Our target is an HD domain-containing protein from Lachnospiraceae.

Target sequence: MKNCITTCSKIQFDIMNPKSEDIKIEDIAHALSMIVRANGQYPEFFSVGQHCIQCAKEAMIRHYVPEVSLACLLHDASEAYISDVSSGAKKYMTMYLQIENQIQGMVYKKYLGEVPMGEASVLVQGIDDACYYYELKHFMDIETQPQEPMILGDASYEFQPFEDVEKEFLKIFNQLMAEINTTKLGNPYTVKDKSAKLDVKFKNV

Starting nanobody, numbered sequentially rather than by an antibody scheme: QVQLQESGGGLVQAGGSLRLSCAVSGIPANTYRVYWYRQAPGKQRELVAIINSDGNTAYADSAKGRFTISRDNTKNTVYLQMDNLKPEDTAVYYCNARFKHDQYWGQGTQVTVSS

In silico complex, binder last:
Amino acid sequence: MKNCITTCSKIQFDIMNPKSEDIKIEDIAHALSMIVRANGQYPEFFSVGQHCIQCAKEAMIRHYVPEVSLACLLHDASEAYISDVSSGAKKYMTMYLQIENQIQGMVYKKYLGEVPMGEASVLVQGIDDACYYYELKHFMDIETQPQEPMILGDASYEFQPFEDVEKEFLKIFNQLMAEINTTKLGNPYTVKDKSAKLDVKFKNV
Amino acid sequence: QVQLQESGGGLVQAGGSLRLSCAVSGIPANTYRVYWYRQAPGKQRELVAIINSDGNTAYADSAKGRFTISRDNTKNTVYLQMDNLKPEDTAVYYCNARFKHDQYWGQGTQVTVSS
């Protein structure tokens, strides 16, 4: 059990040498539904799972391609294995960041075939920033940037039972994977160049 | 405190080259992503290039094949090599470092390409 976490599906997941076959979306959905945001400092419980669902739904409402929406859903998936650490602390924890990037990169490669790059990464970051802004405004009455970012969806910040968050996470994951796989069957796009990853098609109004 | 200092801008003839530098302090190297943006007078700011903490890169269509973003983690510095410059590349160039939701901006460096 060196360097391992035992997942809820009873897999010995090696933190320092993760294997793609040991990554299970069910373990990710379960763990993220129970990991509190803001280290528990909000006046109410709000999970990493709820945050990820909100980000994916916003990408879907913006009509981003399903690959971007799935990247939004999965953008904090590494936290299922190594927990959430405040950004103020982890920016100085270089080994933690290396482990986080390795696990997150493997999750992305497993379900998307690649790590989001270029425009895809900008879209994911923009949604994460927008969701974060309104989350902090709601729970803590602070504005994290000088101008209100675009948001098209209506987020709920009410407590949701952990199992309902887990089910919703898996529902969205399965929907997006089905959409991605359908596209690949007819005219698959393969990654040939890091600068062209997730050739994003989106319909902004 | 995290601080960014751009340098390397200036006047250059069309077809020439410049190398921009973004010196970063206050955050360990290889932890942050860097974006290069540019803004010409009267135009909106546009993305030029990205380099991730792991060194992976991406480019806007206007930059592909002419510009190269790189990082030197021993100097905590990110570079933008700009080759075959055109008058339409004339702009103020900004580096933006990101870590999670934190953004850090430099003051910008002017690039002017004469015909």

Every structure and binding effect here is a computed prediction, and none comes from an experiment.

## Candidate 1

We set S53L+N56S against the starting design, and its predicted binding is weaker. In the binder's CDR2, position 53 grazes target N101 and position 56 rests on target M117, both before and after. The pose shifts, but these contacts don't explain the loss.

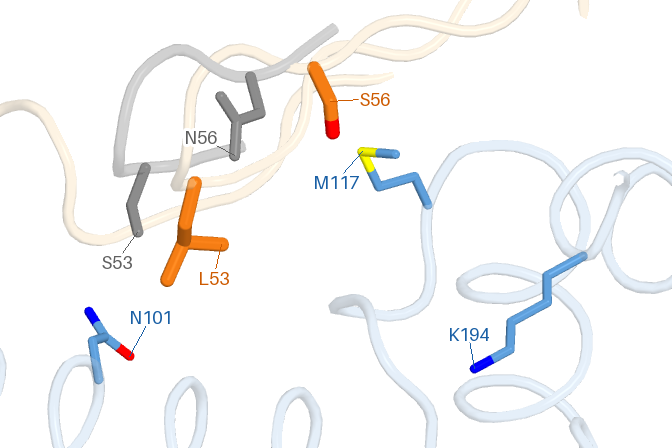
S53L+N56S near target N101 and M117, with old side chains gray, new ones orange and target residues blue. Each close-up shows one of several predicted models, with close polar atoms joined by dashes; the text follows the consensus of the predictions, so the two can differ.

## Candidate 2

R33S+F99E brings a large loss in predicted affinity, and no reliable pose emerges. Binder R33, in CDR1, only brushes target S121 and Q125, while F99, in CDR3, lies against target S87, K90, K91 and L97. Glutamate may be a poor substitute for a ring that can cover leucine and the lysines' carbon chains.

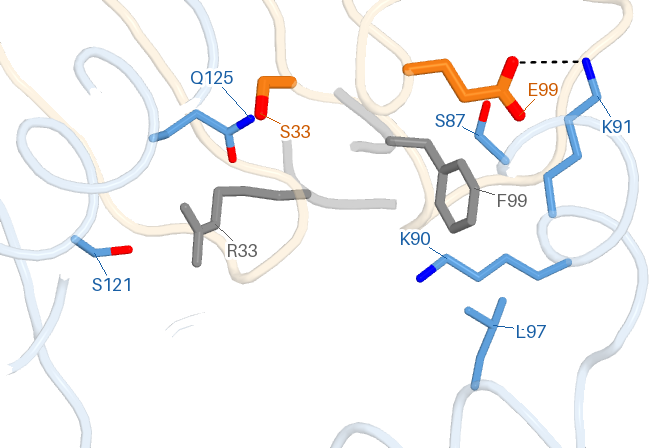
R33S+F99E with target S87, K90, K91, L97, S121 and Q125.

## Candidate 3

When we model R33F+F99Y, the complex is strongly destabilized, and the binder's placement is uncertain. Tyrosine preserves the ring at 99, adding only a hydroxyl. Either that addition is unwelcome, or R33 matters more than its faint contacts suggest.

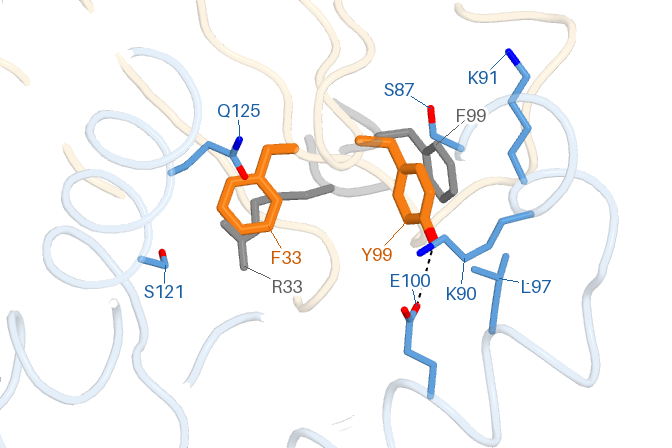
R33F+F99Y with target K90, K91, L97, S121 and Q125.

## Candidate 4

N52D+A58P+R98H is predicted to bind far less well than the working design, with no dependable pose. In CDR2, N52 sits against target M117 and A58 skims target G118. In CDR3, R98 leans on target Q125 and forms a salt bridge with D129. Histidine, shorter and mostly neutral, would struggle to keep that bridge.

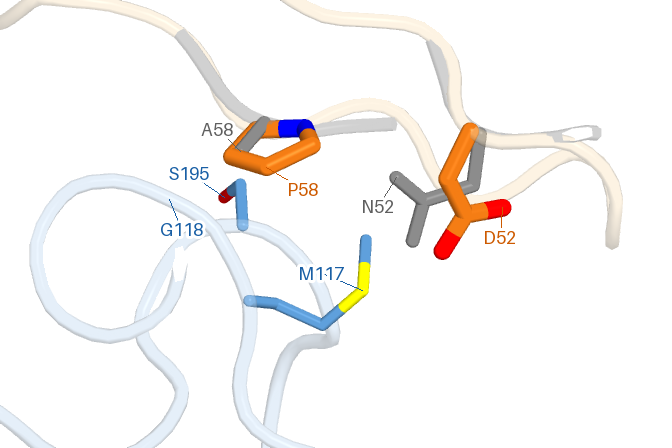
N52D+A58P overlaid on the earlier pose, near target M117 and G118.

## Candidate 5

For R33F+D102N, computed affinity drops steeply and the pose is unresolved. Asparagine removes the charge behind CDR3 D102's salt bridge with target K91. R33 is also replaced again, so we can't separate the effects.

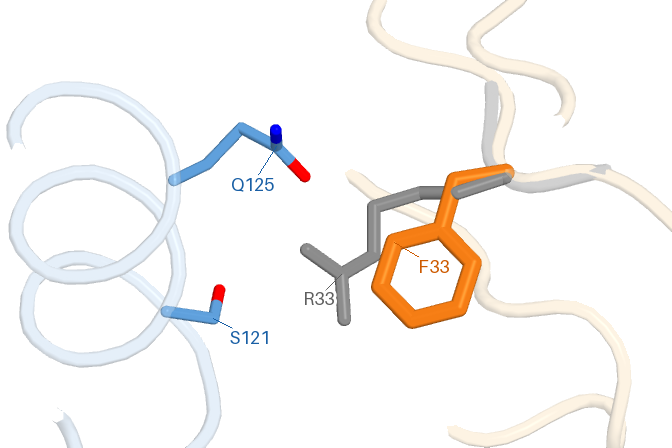
R33F overlaid on the earlier pose, beside target S121 and Q125.

## Candidate 6

Modeling R33W+N52K+S53D leaves the complex much less stable, without a trustworthy pose. The changes put a bulky ring near target S121 and Q125, and charges near M117 and N101. F99 and D102 are retained this time, which adds to the suspicion around R33.

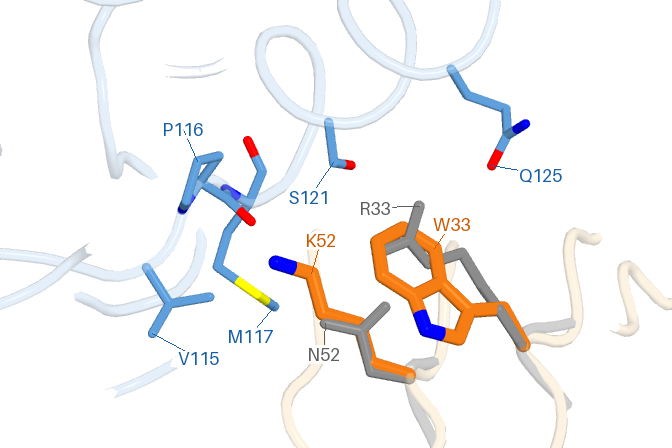
R33W+N52K overlaid on the earlier pose, near target M117, S121 and Q125.

## Candidate 7

Next to the working design, R33F+N52L+F99Y shows far poorer predicted binding and finds no clear pose. Leucine at 52 looks like a reasonable partner for hydrophobic target M117, but it doesn't rescue the pair of changes from candidate 3.

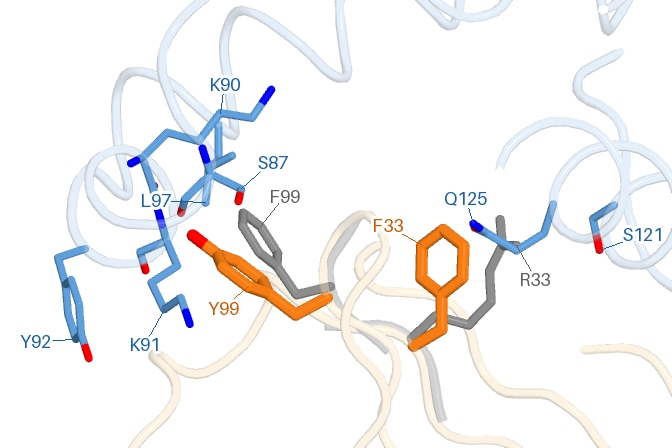
R33F+F99Y overlaid on the earlier pose, with target K90, K91, L97, S121 and Q125.

## Candidate 8

G26L+K100R gives a large fall in predicted affinity, with the pose in doubt. G26, in CDR1, just reaches target Y92. K100, in CDR3, forms a salt bridge with target D76, touches S87 and hydrogen-bonds through its backbone to Q125, but sits near the like charge of K90. Arginine keeps that charge and adds bulk, while leucine may restrict CDR1's backbone.

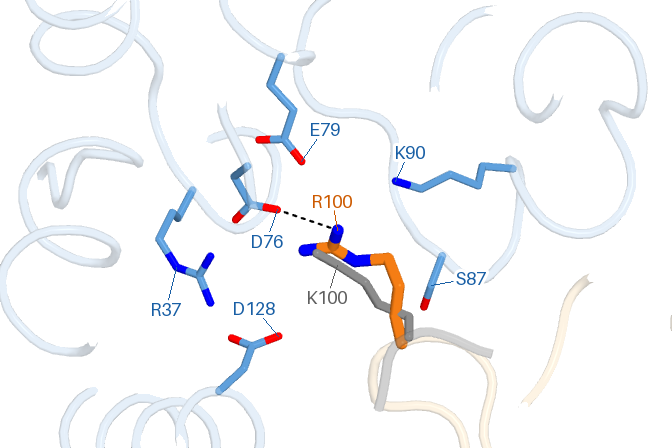
K100R among target D76, S87 and K90.

## Candidate 9

With N56D+A58L+K100G, the modeled complex is greatly weakened and can't be positioned reliably. Glycine removes both the lysine's attraction to target D76 and its repulsion from K90, and may loosen CDR3. Meanwhile, position 56 brings a charge beside target M117, and 58 adds bulk by G118.

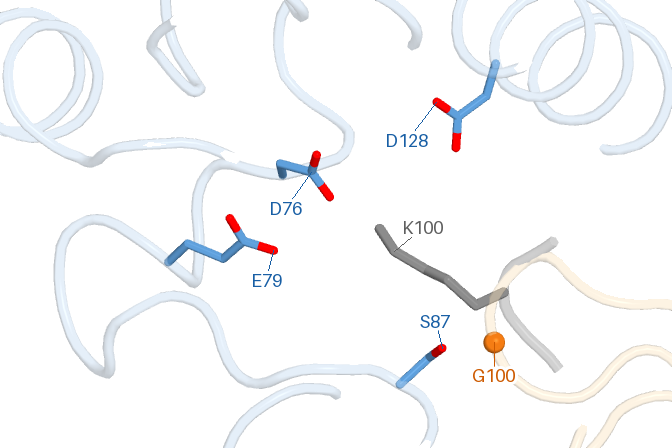
K100G overlaid on the earlier pose, near target D76 and S87.

## Candidate 10

We compare Y35F+A58Y+K100Q with the working design, and its predicted binding is stronger, so we carry all three changes forward. In CDR1, F35 settles onto target V122, which tyrosine only grazed. Y58 covers target M117 and G118. Q100 gives up the D76 salt bridge but keeps the backbone bond to Q125 and lies against S87 and K90, probably relieving repulsion.

The pose shifts too. Binder R33 and S53 gain hydrogen bonds to target S121 and N101 respectively, while binder Y104 loses its bond to target K91.

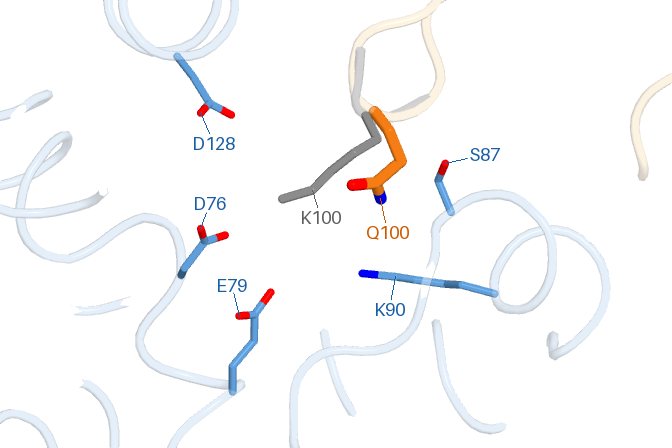
K100Q among target D76, S87 and K90.

## Candidate 11

F35Y+Q100K lowers predicted affinity. Position 35 still contacts target V122, but lysine's charge returns beside target K90 without regaining the D76 bridge, and binder R33 loses its bond to S121. Only A58Y remains from candidate 10, so that change alone can't deliver the full gain.

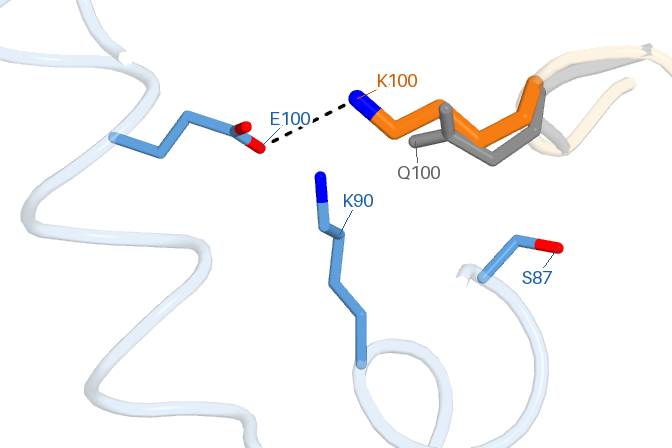
Q100K beside target S87 and K90.

## Candidate 12

Once I27Y+R33S+F35W is modeled, the complex is severely destabilized. Position 27, in CDR1, still meets target K91, but S33 loses the S121 bond and makes no lasting contact. W35 moves from target V122 to Q125, perhaps for lack of room. Binder I50, S53 and R98 also lose their respective contacts with target G118, N101 and Q125.

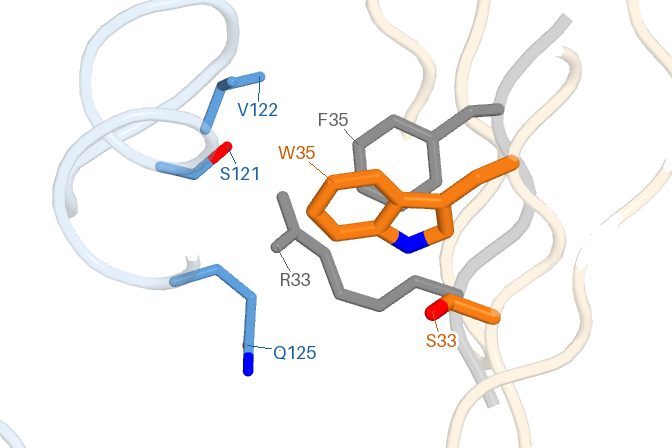
R33S+F35W near target S121, V122 and Q125.

## Candidate 13

R33Q+R98S+F99D falls far short of the working design in predicted binding, and no convincing pose appears. It removes the arginines that engage target S121 and D129, along with the ring against L97. Any of these losses could contribute.

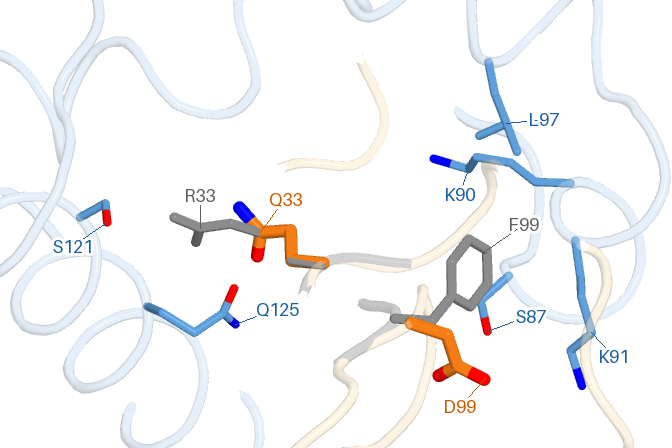
R33Q+F99D overlaid on the earlier pose, with target K90, K91, L97, S121 and Q125.

## Candidate 14

I50P+Q100S yields a gain in predicted affinity and becomes the working design. In CDR2, I50 rested on target G118, whereas proline only brushes it and M117. S100 drops the contacts with target S87 and K90 but keeps the backbone bond to Q125. Sparser contact doesn't explain the gain, though proline may stiffen CDR2.

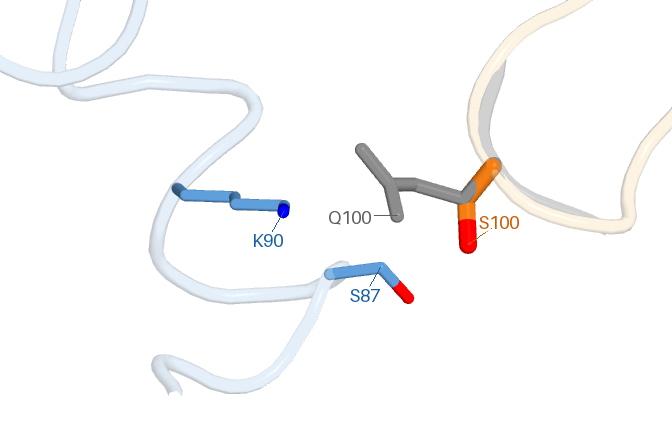
Q100S beside target S87 and K90.

## Candidate 15

In the model, P50I+N56E+R98W sharply destabilizes the complex and leaves its pose undetermined. Isoleucine undoes the recent change at 50, glutamate puts a charge near target M117, and tryptophan cannot replace R98's salt bridge with target D129.

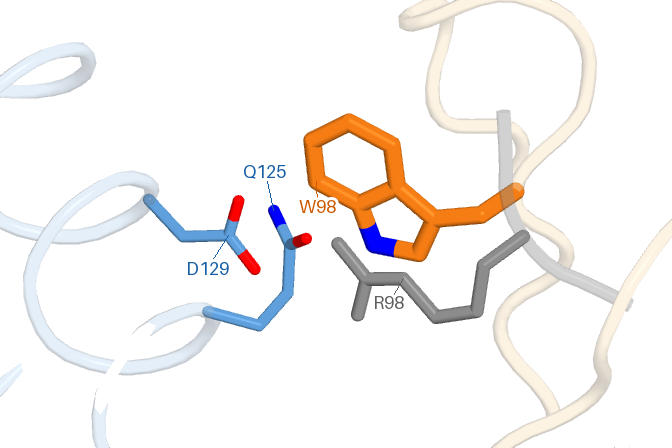
R98W near target Q125 and D129.

## Candidate 16

Set against the working design, F35Y+N56L+Y58S is predicted to bind more tightly, and we keep it. Where N56 had been only skimming target M117, leucine nestles against both M117 and V115, a natural hydrophobic match. S58 retains M117 and releases G118, while binder P50 closes onto both.

Y35 stays on target V122 and adds a hydrogen bond to S121. F35Y also appeared in candidate 11, so its value may depend on the accompanying changes.

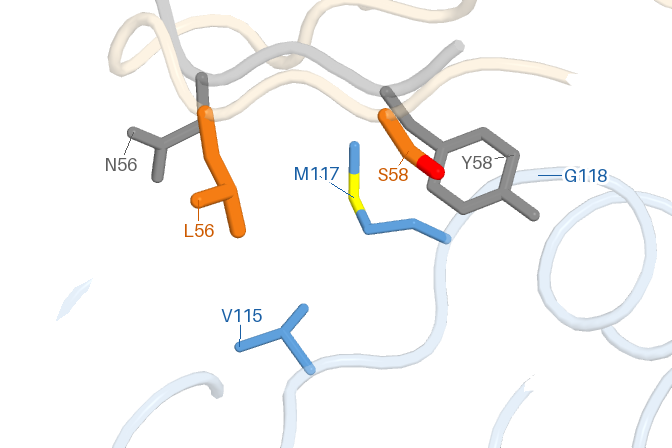
N56L+Y58S with target V115, M117 and G118.

## Candidate 17

T31V+S58N+R98K produces a large loss in predicted affinity. Position 31, in CDR1, still touches target L97, and 58 still touches M117. The clearest difference is at 98, where lysine loses the salt bridge to target D129 and hardly reaches Q125. Positive charge alone may not replace arginine's reach and broad bonding tip.

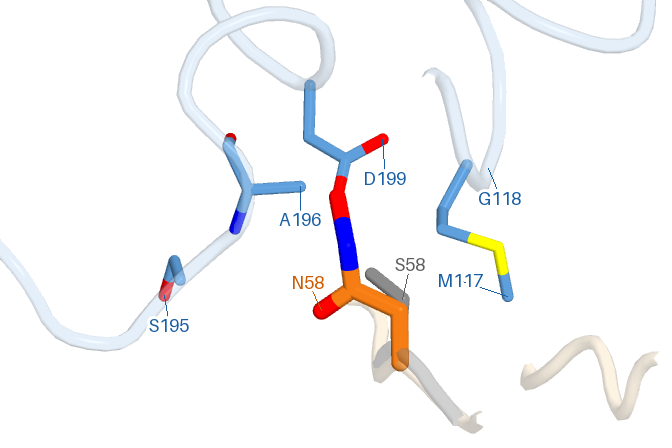
S58N near target M117 and G118.

## The resulting design

Candidate 16 is the best overall, with a confidently modeled interface and far stronger predicted binding than the start. Its net changes are I50P+N56L+A58S+K100S.

Final sequence: QVQLQESGGGLVQAGGSLRLSCAVSGIPANTYRVYWYRQAPGKQRELVAPINSDGLTSYADSAKGRFTISRDNTKNTVYLQMDNLKPEDTAVYYCNARFSHDQYWGQGTQVTVSS

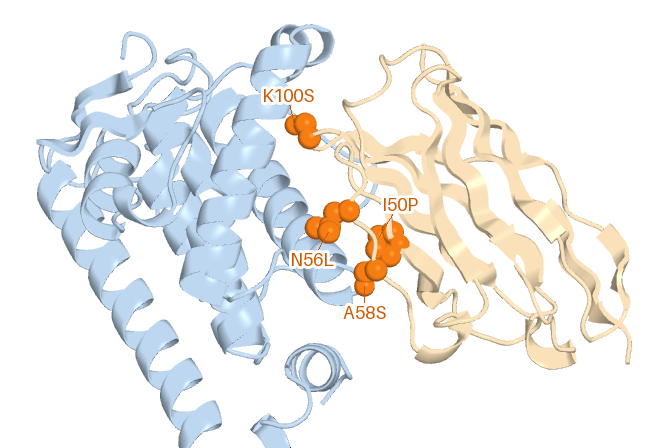
The final complex, with the target pale blue, the binder pale orange and side chains that differ from the start as orange spheres.

So what does this target want? In CDR3, the predictions favor R98 paired with target D129, F99 against S87, K90, K91 and L97, and H101 touching D128 and Y132 while hydrogen-bonding to D129. At 100, they favor a neutral polar residue that keeps the backbone bond to Q125.

Along the target's V115–E119 stretch, they favor largely nonpolar contact from binder L56, P50 and framework L47, with N52 and a small S58 alongside. Hydrogen bonds in the final model link binder R33 to target Q125, Y35 to S121, and S53 to N101. Binder I27, P28 and T31 cover target K91, Y92 and L97.

The predictions argue against replacing R33, R98 or F99, since every candidate that does so fares far worse. They also caution against positive charge at 100, tryptophan at 35 and acidic residues beside target M117. Because the changes always come in groups, each of these preferences remains an inference.